The surface to be bound on this DUF1878 family protein from Planococcaceae poses a problem of mixed chemistry. Its helices present a long run of aliphatic and aromatic side chains, interrupted by charged and polar groups. A binder must cover the nonpolar surface without burying those groups unpartnered. The starting design is a minibinder of 71 residues that contacts the site with two helices.

Target sequence: MVREFQKVMNELVERRIEEVINSKEFVSYNEILDHDLDEKLKQLKQFDSDEAKMNALSDLKDNIFEQVFSQTNIAYKTGFNDAFILAVDMFVMPKKI

Starting design: SFFSFFSFFLFYYLYLFLKKFNEKMEEKALKRVRETNGDDPEVIKLVKSVFKPGEEYSEKLVEKSFKKLTS

Co-folded model of the target and the binder:
């Protein structure tokens, strides 16, 4: 029973996440972040010194943190709206027939 | 009670959404790392540290909470 509920919730959430990540808004935004990530990764290929390597790794870390914060903000807003609408629809305003 | 189910559903959906979304984003980031830098363990470790969690621990806590709520 707990596994059945978790299974249904997992499938619902997976479907909704796929819709978000394939949306025009997210795809357009993510292309910018992916490009910046690719540039940072290319900077890691060769270094003249340990200091240059440490600076490049720090830049990569900052880039990834910024991406996570931005994407998590989108995910939090979307997930909260979904959860609230579903909870209201199920418990407060059931479908009229 | 009604408020318990409403709050649990809201929290569980949001928790699950954020967890799985973060997993998807980590998967995409690691794929890009492997395409550009191969299996560089320092870069892979850095990426994983940003997406880090206690995810397994949190999942078990949610499962235990759900069982108590429904028992």
């Amino acid at each position: 029973m707990v596994r059945e509920f978790q299974k249904v919730m997992n499938e619902l959430v997976e479907r909704r996440i796929e819709e978000v990540i394939n949306s025009k808004e997210f795809v357009s935004y993510n292309e910018i972040l992916d490009h910046d990530l690719d540039e940072k990764l290319k900077q890691l290929k060769q270094f003249d010194s340990d200091e240059a390597k440490m600076n490049a790794l720090s830049d990569l870390k900052d880039n990834i943190f910024e991406q996570v914060f931005s994407q998590t903000n989108i995910a939090y807003k979307t997930g909260f709206n979904d959860a609230f609408i579903l909870a209201v629809d199920m418990f407060v305003m059931p479908k009229k027939i | 009670s009604f408020f318990s189910f409403f709050s649990f559903f809201l929290f569980y959906y949001l928790y699950l959404f954020l967890k799985k979304f973060n997993e998807k984003m980590e998967e995409k980031a690691l794929k890009r790392v492997r395409e550009t830098n191969g299996d560089d363990p320092e870069v892979i470790k850095l990426v994983k540290s940003v997406f880090k969690p206690g995810e397994e621990y949190s999942e078990k806590l949610v499962e235990k909470s759900f069982k108590k709520l429904t028992s």

All structures and changes in binding described here are computed, and none has been confirmed by measurement. Changes are always in the binder, and residues belong to the binder unless identified as the target's.

## Mutant 1: L16W+M25Y

L16 rests on target M9, N10 and V13, and M25 on target I21, F26 and Q71. Under L16W+M25Y, predicted affinity goes down. No reliable bound arrangement emerges, so crowding by the larger rings is only a conjecture.

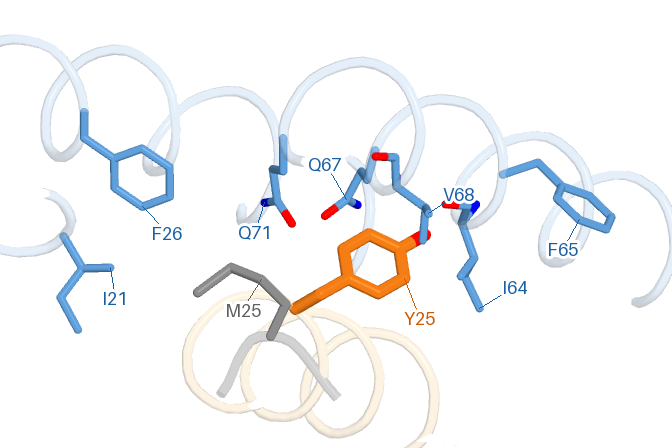
M25Y, overlaid on the earlier design's pose near target I21, F26 and Q71, with the old side chain gray, the new one orange and target residues blue. The close-ups each come from a single predicted structure, whose polar contacts are dashed; the text follows the consensus of the predictions, so the two can differ.

## Mutant 2: F2L+L16R

F2 covers target F91 and V92, while L16 meets target M9, N10 and V13. With F2L+L16R, the expected result is impaired binding. L2 only grazes target F91, and R16 trades its packing for a hydrogen bond to target N10, probably poor compensation for the lost nonpolar contact.

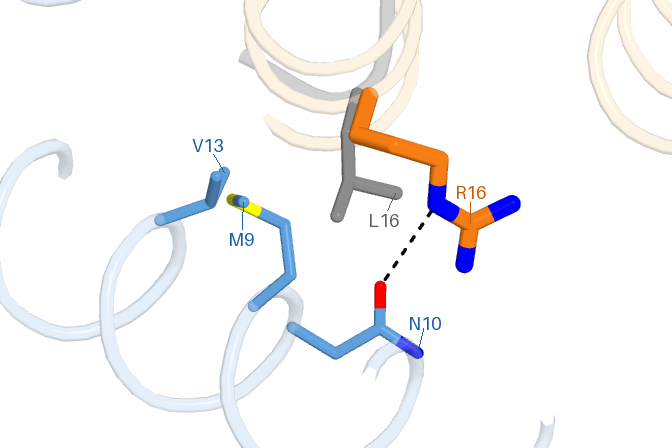
L16R beside target M9, N10 and V13.

## Mutant 3: F9V+Y13L

F9 lies among target M9, L86, A87, M90 and F91. Y13 touches target M9, V13, A83 and L86 and hydrogen-bonds to target D82. For F9V+Y13L, computed affinity falls below the starting design's. The complex cannot be modelled with confidence; shrinking two neighbouring side chains may leave too little to anchor it.

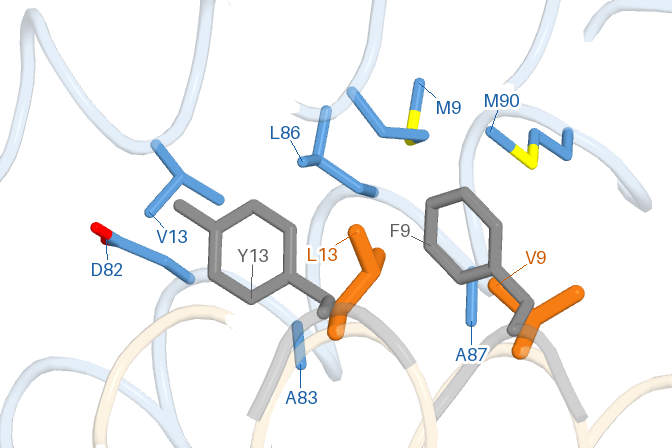
F9V+Y13L near target M9, D82, L86 and M90.

## Mutant 4: F2Q+F9I

The phenylalanines at 2 and 9 share a contact with target F91. Per the model, F2Q+F9I probably boosts affinity, and both changes are carried forward. Q2 has no stable partner, while I9 retains target L86, A87, M90 and F91 and exchanges target M9 for F5. A branched aliphatic group may fit this patch better, although neither change is tested alone.

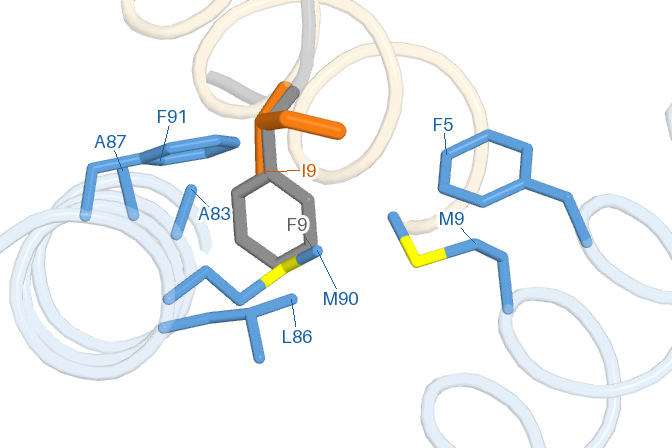
F9I among target F5, L86, A87, M90 and F91.

## Mutant 5: Y13L+L14E

Y13 supplies the hydrogen bond to target D82, and L14 lies against target Y76, G79 and F80. If tested, Y13L+L14E is expected to come out far behind the best design so far. L13 loses target D82 and V13, and E14 loses target G79. Placing a carboxylate against two aromatic rings probably adds a desolvation cost to the missing bond.

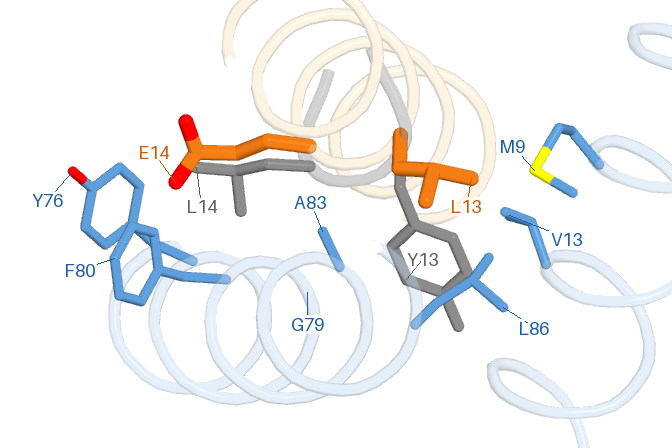
Y13L+L14E near target V13, Y76, F80 and A83.

## Mutant 6: F5A+V43I+F51Y

The binder's F5 touches target F91, V43 touches target L44, and F51 covers target I64 and V68. Under F5A+V43I+F51Y, predicted affinity goes up, and all three changes are kept. Each position retains its partners, and Y51 adds a hydrogen bond to target Q71. A hydroxyl suits this boundary between nonpolar and polar surface, but its share of the gain is unknown.

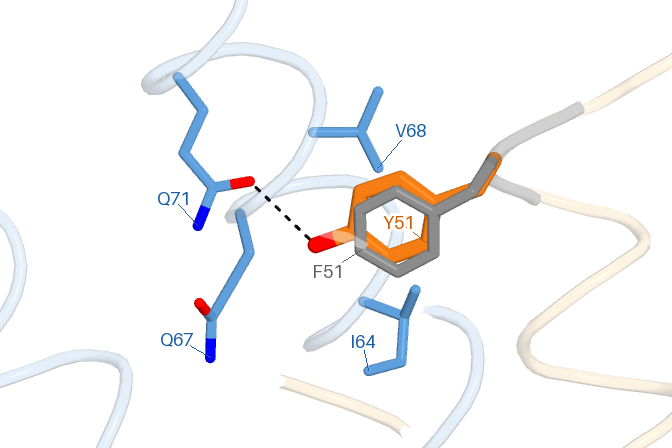
F51Y beside target I64, V68 and Q71.

## Mutant 7: Q2H+I9V

Q2 now brushes target F91, and I9 occupies the patch around target L86 and M90. Q2H+I9V has no net effect on modelled binding and is not adopted. H2 finds no lasting contact, while V9 keeps all the partners of I9. Valine thus seems sufficient here, which casts suspicion on Y13L in mutant 3.

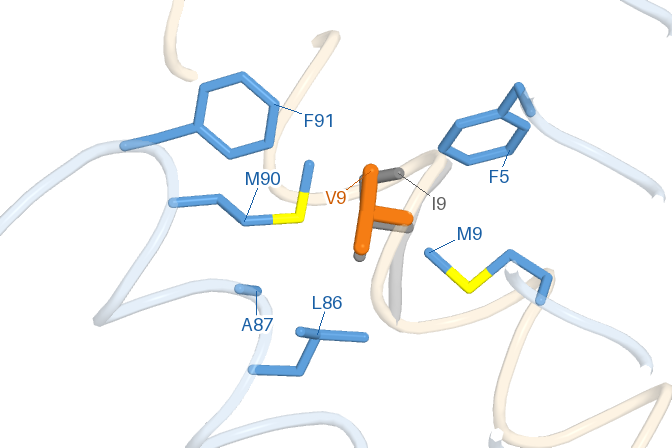
I9V among target F5, L86, M90 and F91.

## Mutant 8: Y13L+L16F+N37D

Y13 and L16 both touch target M9 and V13, while N37 contacts target L41 and hydrogen-bonds to its backbone. For Y13L+L16F+N37D, computed affinity decreases relative to the best design so far. L13 holds only target A83 and L86, F16 loses target M9, and D37 scarcely reaches target L41 and K45. The hydrogen bonds from 13 and 37 both disappear, so several causes are plausible.

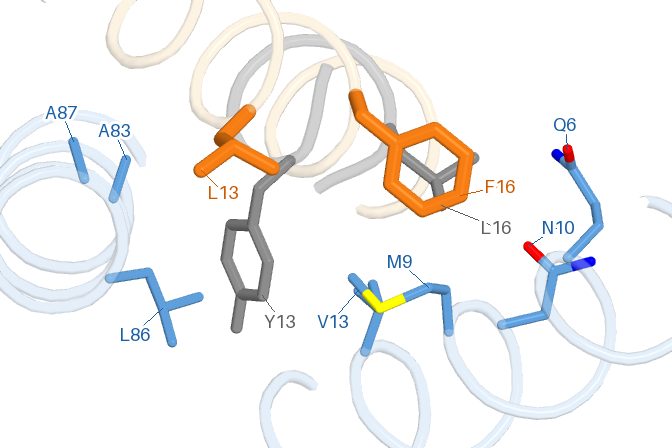
Y13L+L16F near target M9, N10, V13 and L86.

## Mutant 9: L10V+Y13K+F21I

L10 meets target F80, A83 and F84, and Y13 bonds to target D82. F21 spans target I17, V20, I21, F26, Q71 and A75. Per the model, L10V+Y13K+F21I probably lowers affinity. V10 loses target F84, I21 keeps only target I17 and A75, and K13 forms no salt bridge with target D82. Thinner packing is the likely cost.

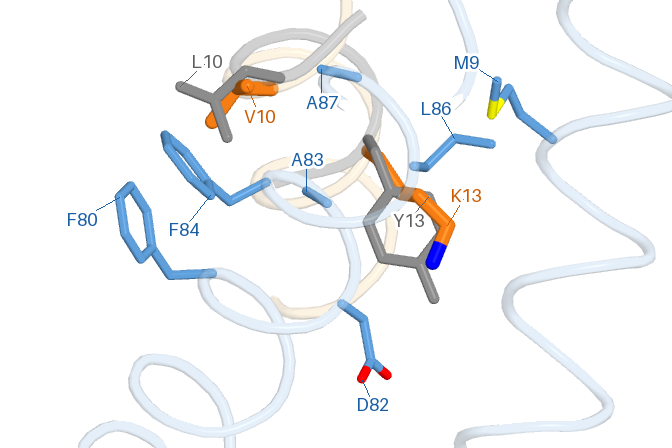
L10V+Y13K near target F80, D82, A83 and F84.

## Mutant 10: Y13V+F21Y

The ring of Y13 sits between target M9 and A83, and that of F21 between target I17 and F26. Y13V+F21Y is predicted to trail the best design so far by a wide margin. V13 retains only target A83 and L86, and Y21 loses target V20, I21 and F26. Valine is presumably too short to span its site, while the hydroxyl at 21 may displace the ring.

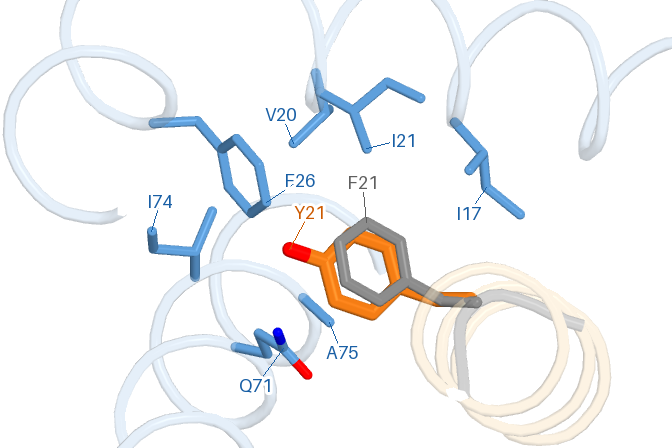
F21Y among target I17, V20, I21, F26 and Q71.

## Mutant 11: F17W+L46Y

F17 contacts target V13, R16, I17, A75, T78 and G79, and L46 contacts target L57, L60 and K61. Under F17W+L46Y, predicted affinity drops steeply. Yet W17 adds target V20 and a hydrogen bond to target D82, and Y46 bonds to the backbone of target K61. Y46 also leaves both target leucines, and E42 loses its salt bridge to target K53. The larger rings may gain local bonds at the expense of the overall fit.

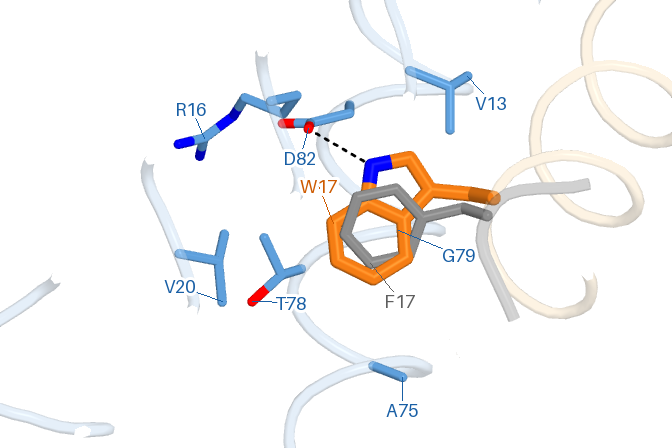
F17W near target V13, V20, G79 and D82.

## Mutant 12: Y12G+Y13F+L18Y

Y12 covers target F5 and M9, Y13 bonds to target D82, and L18 touches target A75 and Y76. With Y12G+Y13F+L18Y, the expected consequence is weaker binding. F13 preserves the packing but lacks the hydrogen bond, G12 holds nothing, and Y18 shifts to target T72. Glycine also tends to destabilize helices, so the loss cannot be assigned to the hydroxyl alone.

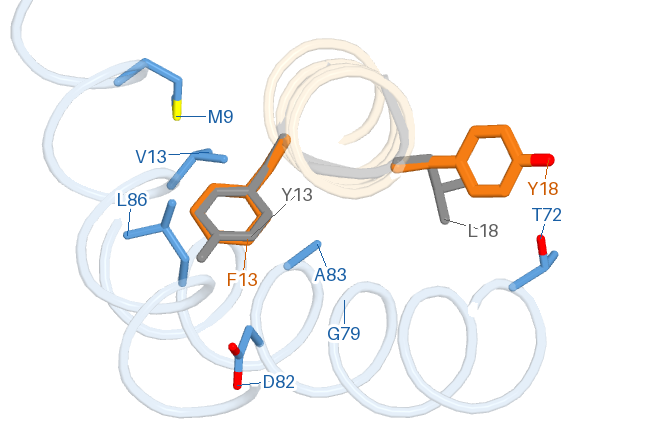
Y13F+L18Y near target M9, T72, D82 and L86.

## Mutant 13: N37R+E42D+Y51T

N37 bonds to the backbone of target L41, E42 pairs with target K53, and Y51 contacts target I64, V68 and Q71. For N37R+E42D+Y51T, computed affinity is lower than that of the best design so far. R37 lies against target L41 and L44 without the hydrogen bond, D42 loses the salt bridge, and T51 just skims target V68. The latter two are probably too short for their partners.

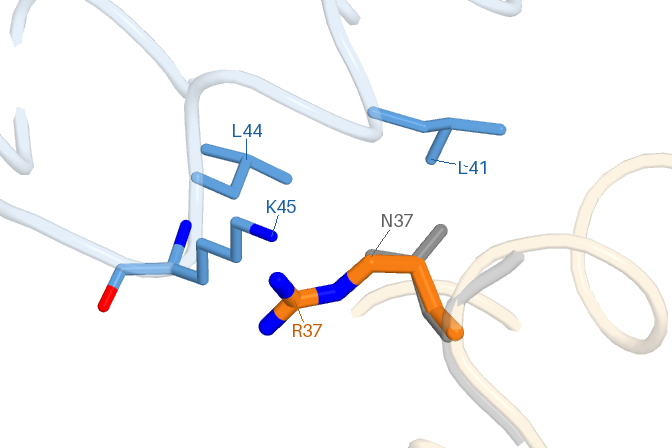
N37R beside target L41, L44 and K45.

## Mutant 14: M25W+I43F

M25 fits against target I21, F26 and Q71, and I43 against target L44. Per the model, M25W+I43F probably lowers affinity sharply. W25 bonds to target Q71 but loses target I21, and F43 adds target L41, L57 and L60. Meanwhile V33's packing on target L41 and N37's bond to it disappear, suggesting that the extra bulk displaces neighbouring contacts.

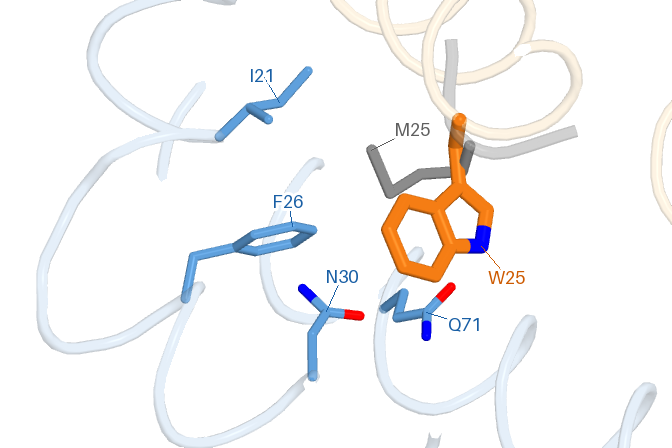
M25W beside target I21, F26 and Q71.

## Mutant 15: Y12M+Y13M

Y12 touches target F5 and M9, and Y13 reaches from target M9 to D82. If tested, Y12M+Y13M is expected to fall behind the best design so far. The methionines reproduce most of the packing, but M13 loses target D82, and F8 no longer touches target F5. Flexible nonpolar chains appear to be incomplete substitutes for these phenolic rings.

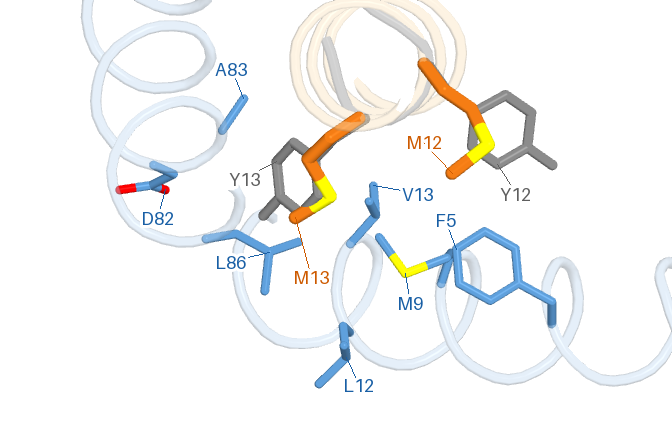
Y12M+Y13M near target F5, M9, V13 and D82.

## Mutant 16: N37L+P53V

N37 contacts target L41 and its backbone, whereas P53 has no consistent partner. Under N37L+P53V, predicted affinity goes up, and both changes are carried forward. L37 gives up the hydrogen bond but lies against target L41, L44 and K45, and V53 reaches target F65. Y57 gains target F69 and T72 and a hydrogen bond to target N73. Removing proline may let the second helix settle closer, although the two contributions cannot be separated.

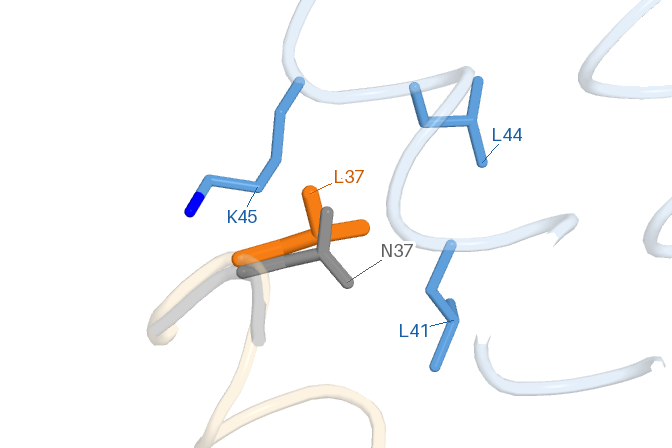
N37L against target L41, L44 and K45.

## Mutant 17: F21Y+T36A

F21 fills the patch that includes target V20 and F26, and T36 touches target L41 and K45. F21Y+T36A is predicted to impair binding. Y21 loses target V20, as in mutant 10, while A36 loses target K45 and V33 leaves target L41. Either an unpartnered hydroxyl or reduced packing could be responsible.

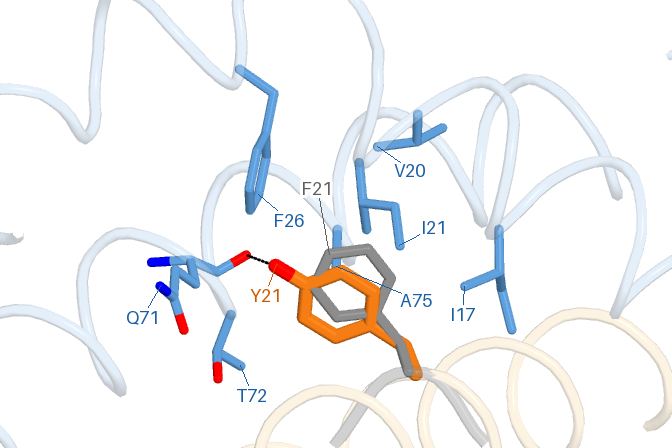
F21Y near target I17, V20, F26 and A75.

## Mutant 18: K20M+R32K

K20 forms a salt bridge with target E14, and R32 with target D34 and D38. For K20M+R32K, computed affinity roughly matches the best design so far, which is retained. M20 rests on target V13 and E14 without an ion pair, and K32 keeps only the bridge to target D38. The lost pairs may contribute little because water competes for them.

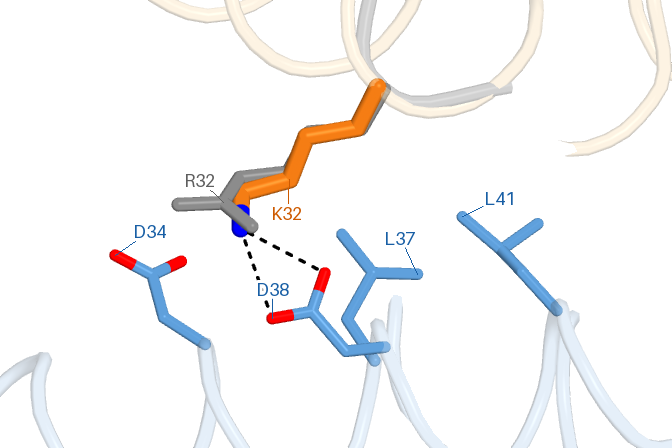
R32K near target D34, L37 and D38.

## Mutant 19: L14I+L16I+L18R

L14 meets target Y76, G79 and F80; L16, target M9, N10 and V13; and L18, target A75 and Y76. Per the model, L14I+L16I+L18R probably weakens binding. I14 exchanges target G79 for A83, I16 retains only target V13, and R18 hardly meets target A75. Branching near the backbone, together with a new charge, plausibly loosens the packing.

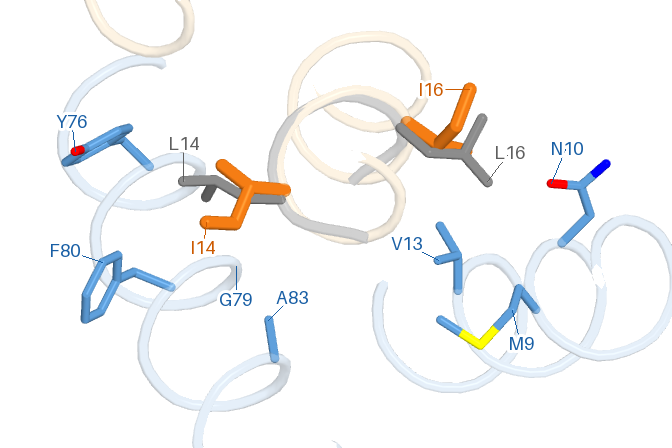
L14I+L16I near target M9, V13, Y76 and F80.

## Requirements of the site

The best design overall is mutant 16, which carries F2Q+F5A+F9I+N37L+V43I+F51Y+P53V and is predicted to bind far better than the starting design.

Final sequence: SQFSAFSFILFYYLYLFLKKFNEKMEEKALKRVRETLGDDPEIIKLVKSVYKVGEEYSEKLVEKSFKKLTS

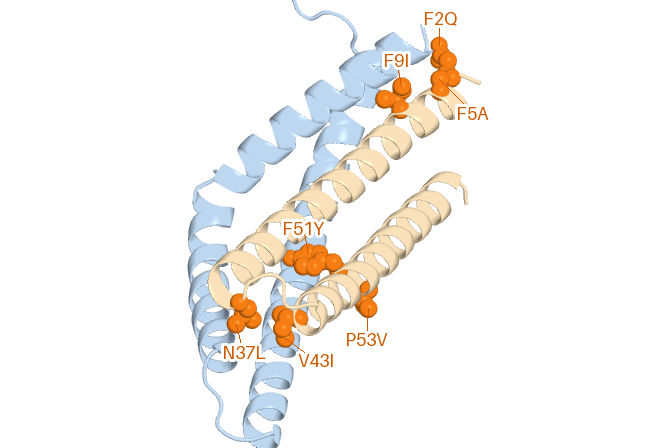
The final complex, with the target pale blue, the binder pale orange and side chains that differ from the start as orange spheres.

Because changes always come in groups, preferences at single positions remain inferences. The predictions favor a continuous nonpolar face on the first helix: isoleucine or valine at 9 against target L86, M90 and F91; leucines at 10, 14, 16 and 18; phenylalanines at 17 and 21; and methionine at 25. F6 and Y12 extend this face, while positions 2 and 5 need not be aromatic. Tyrosine is favored at 13, where it combines packing with a hydrogen bond to target D82; every mutant replacing it has lower predicted affinity.

Further along, the predictions favor leucine at 37 against target L41 and L44, and aliphatic residues at 43, 46 and 53 facing target L60 and F65. Tyrosine suits 51, over target I64 and V68, although its bond to target Q71 is absent from the final model. Glutamate at 42 reaches target K53, whereas the salt bridge from 20 and the second one from 32 seem dispensable. The predictions disfavor charges at 14, 16 and 18, a hydroxyl at 21, and larger rings at 16, 17, 25, 43 and 46, even where these supply additional hydrogen bonds.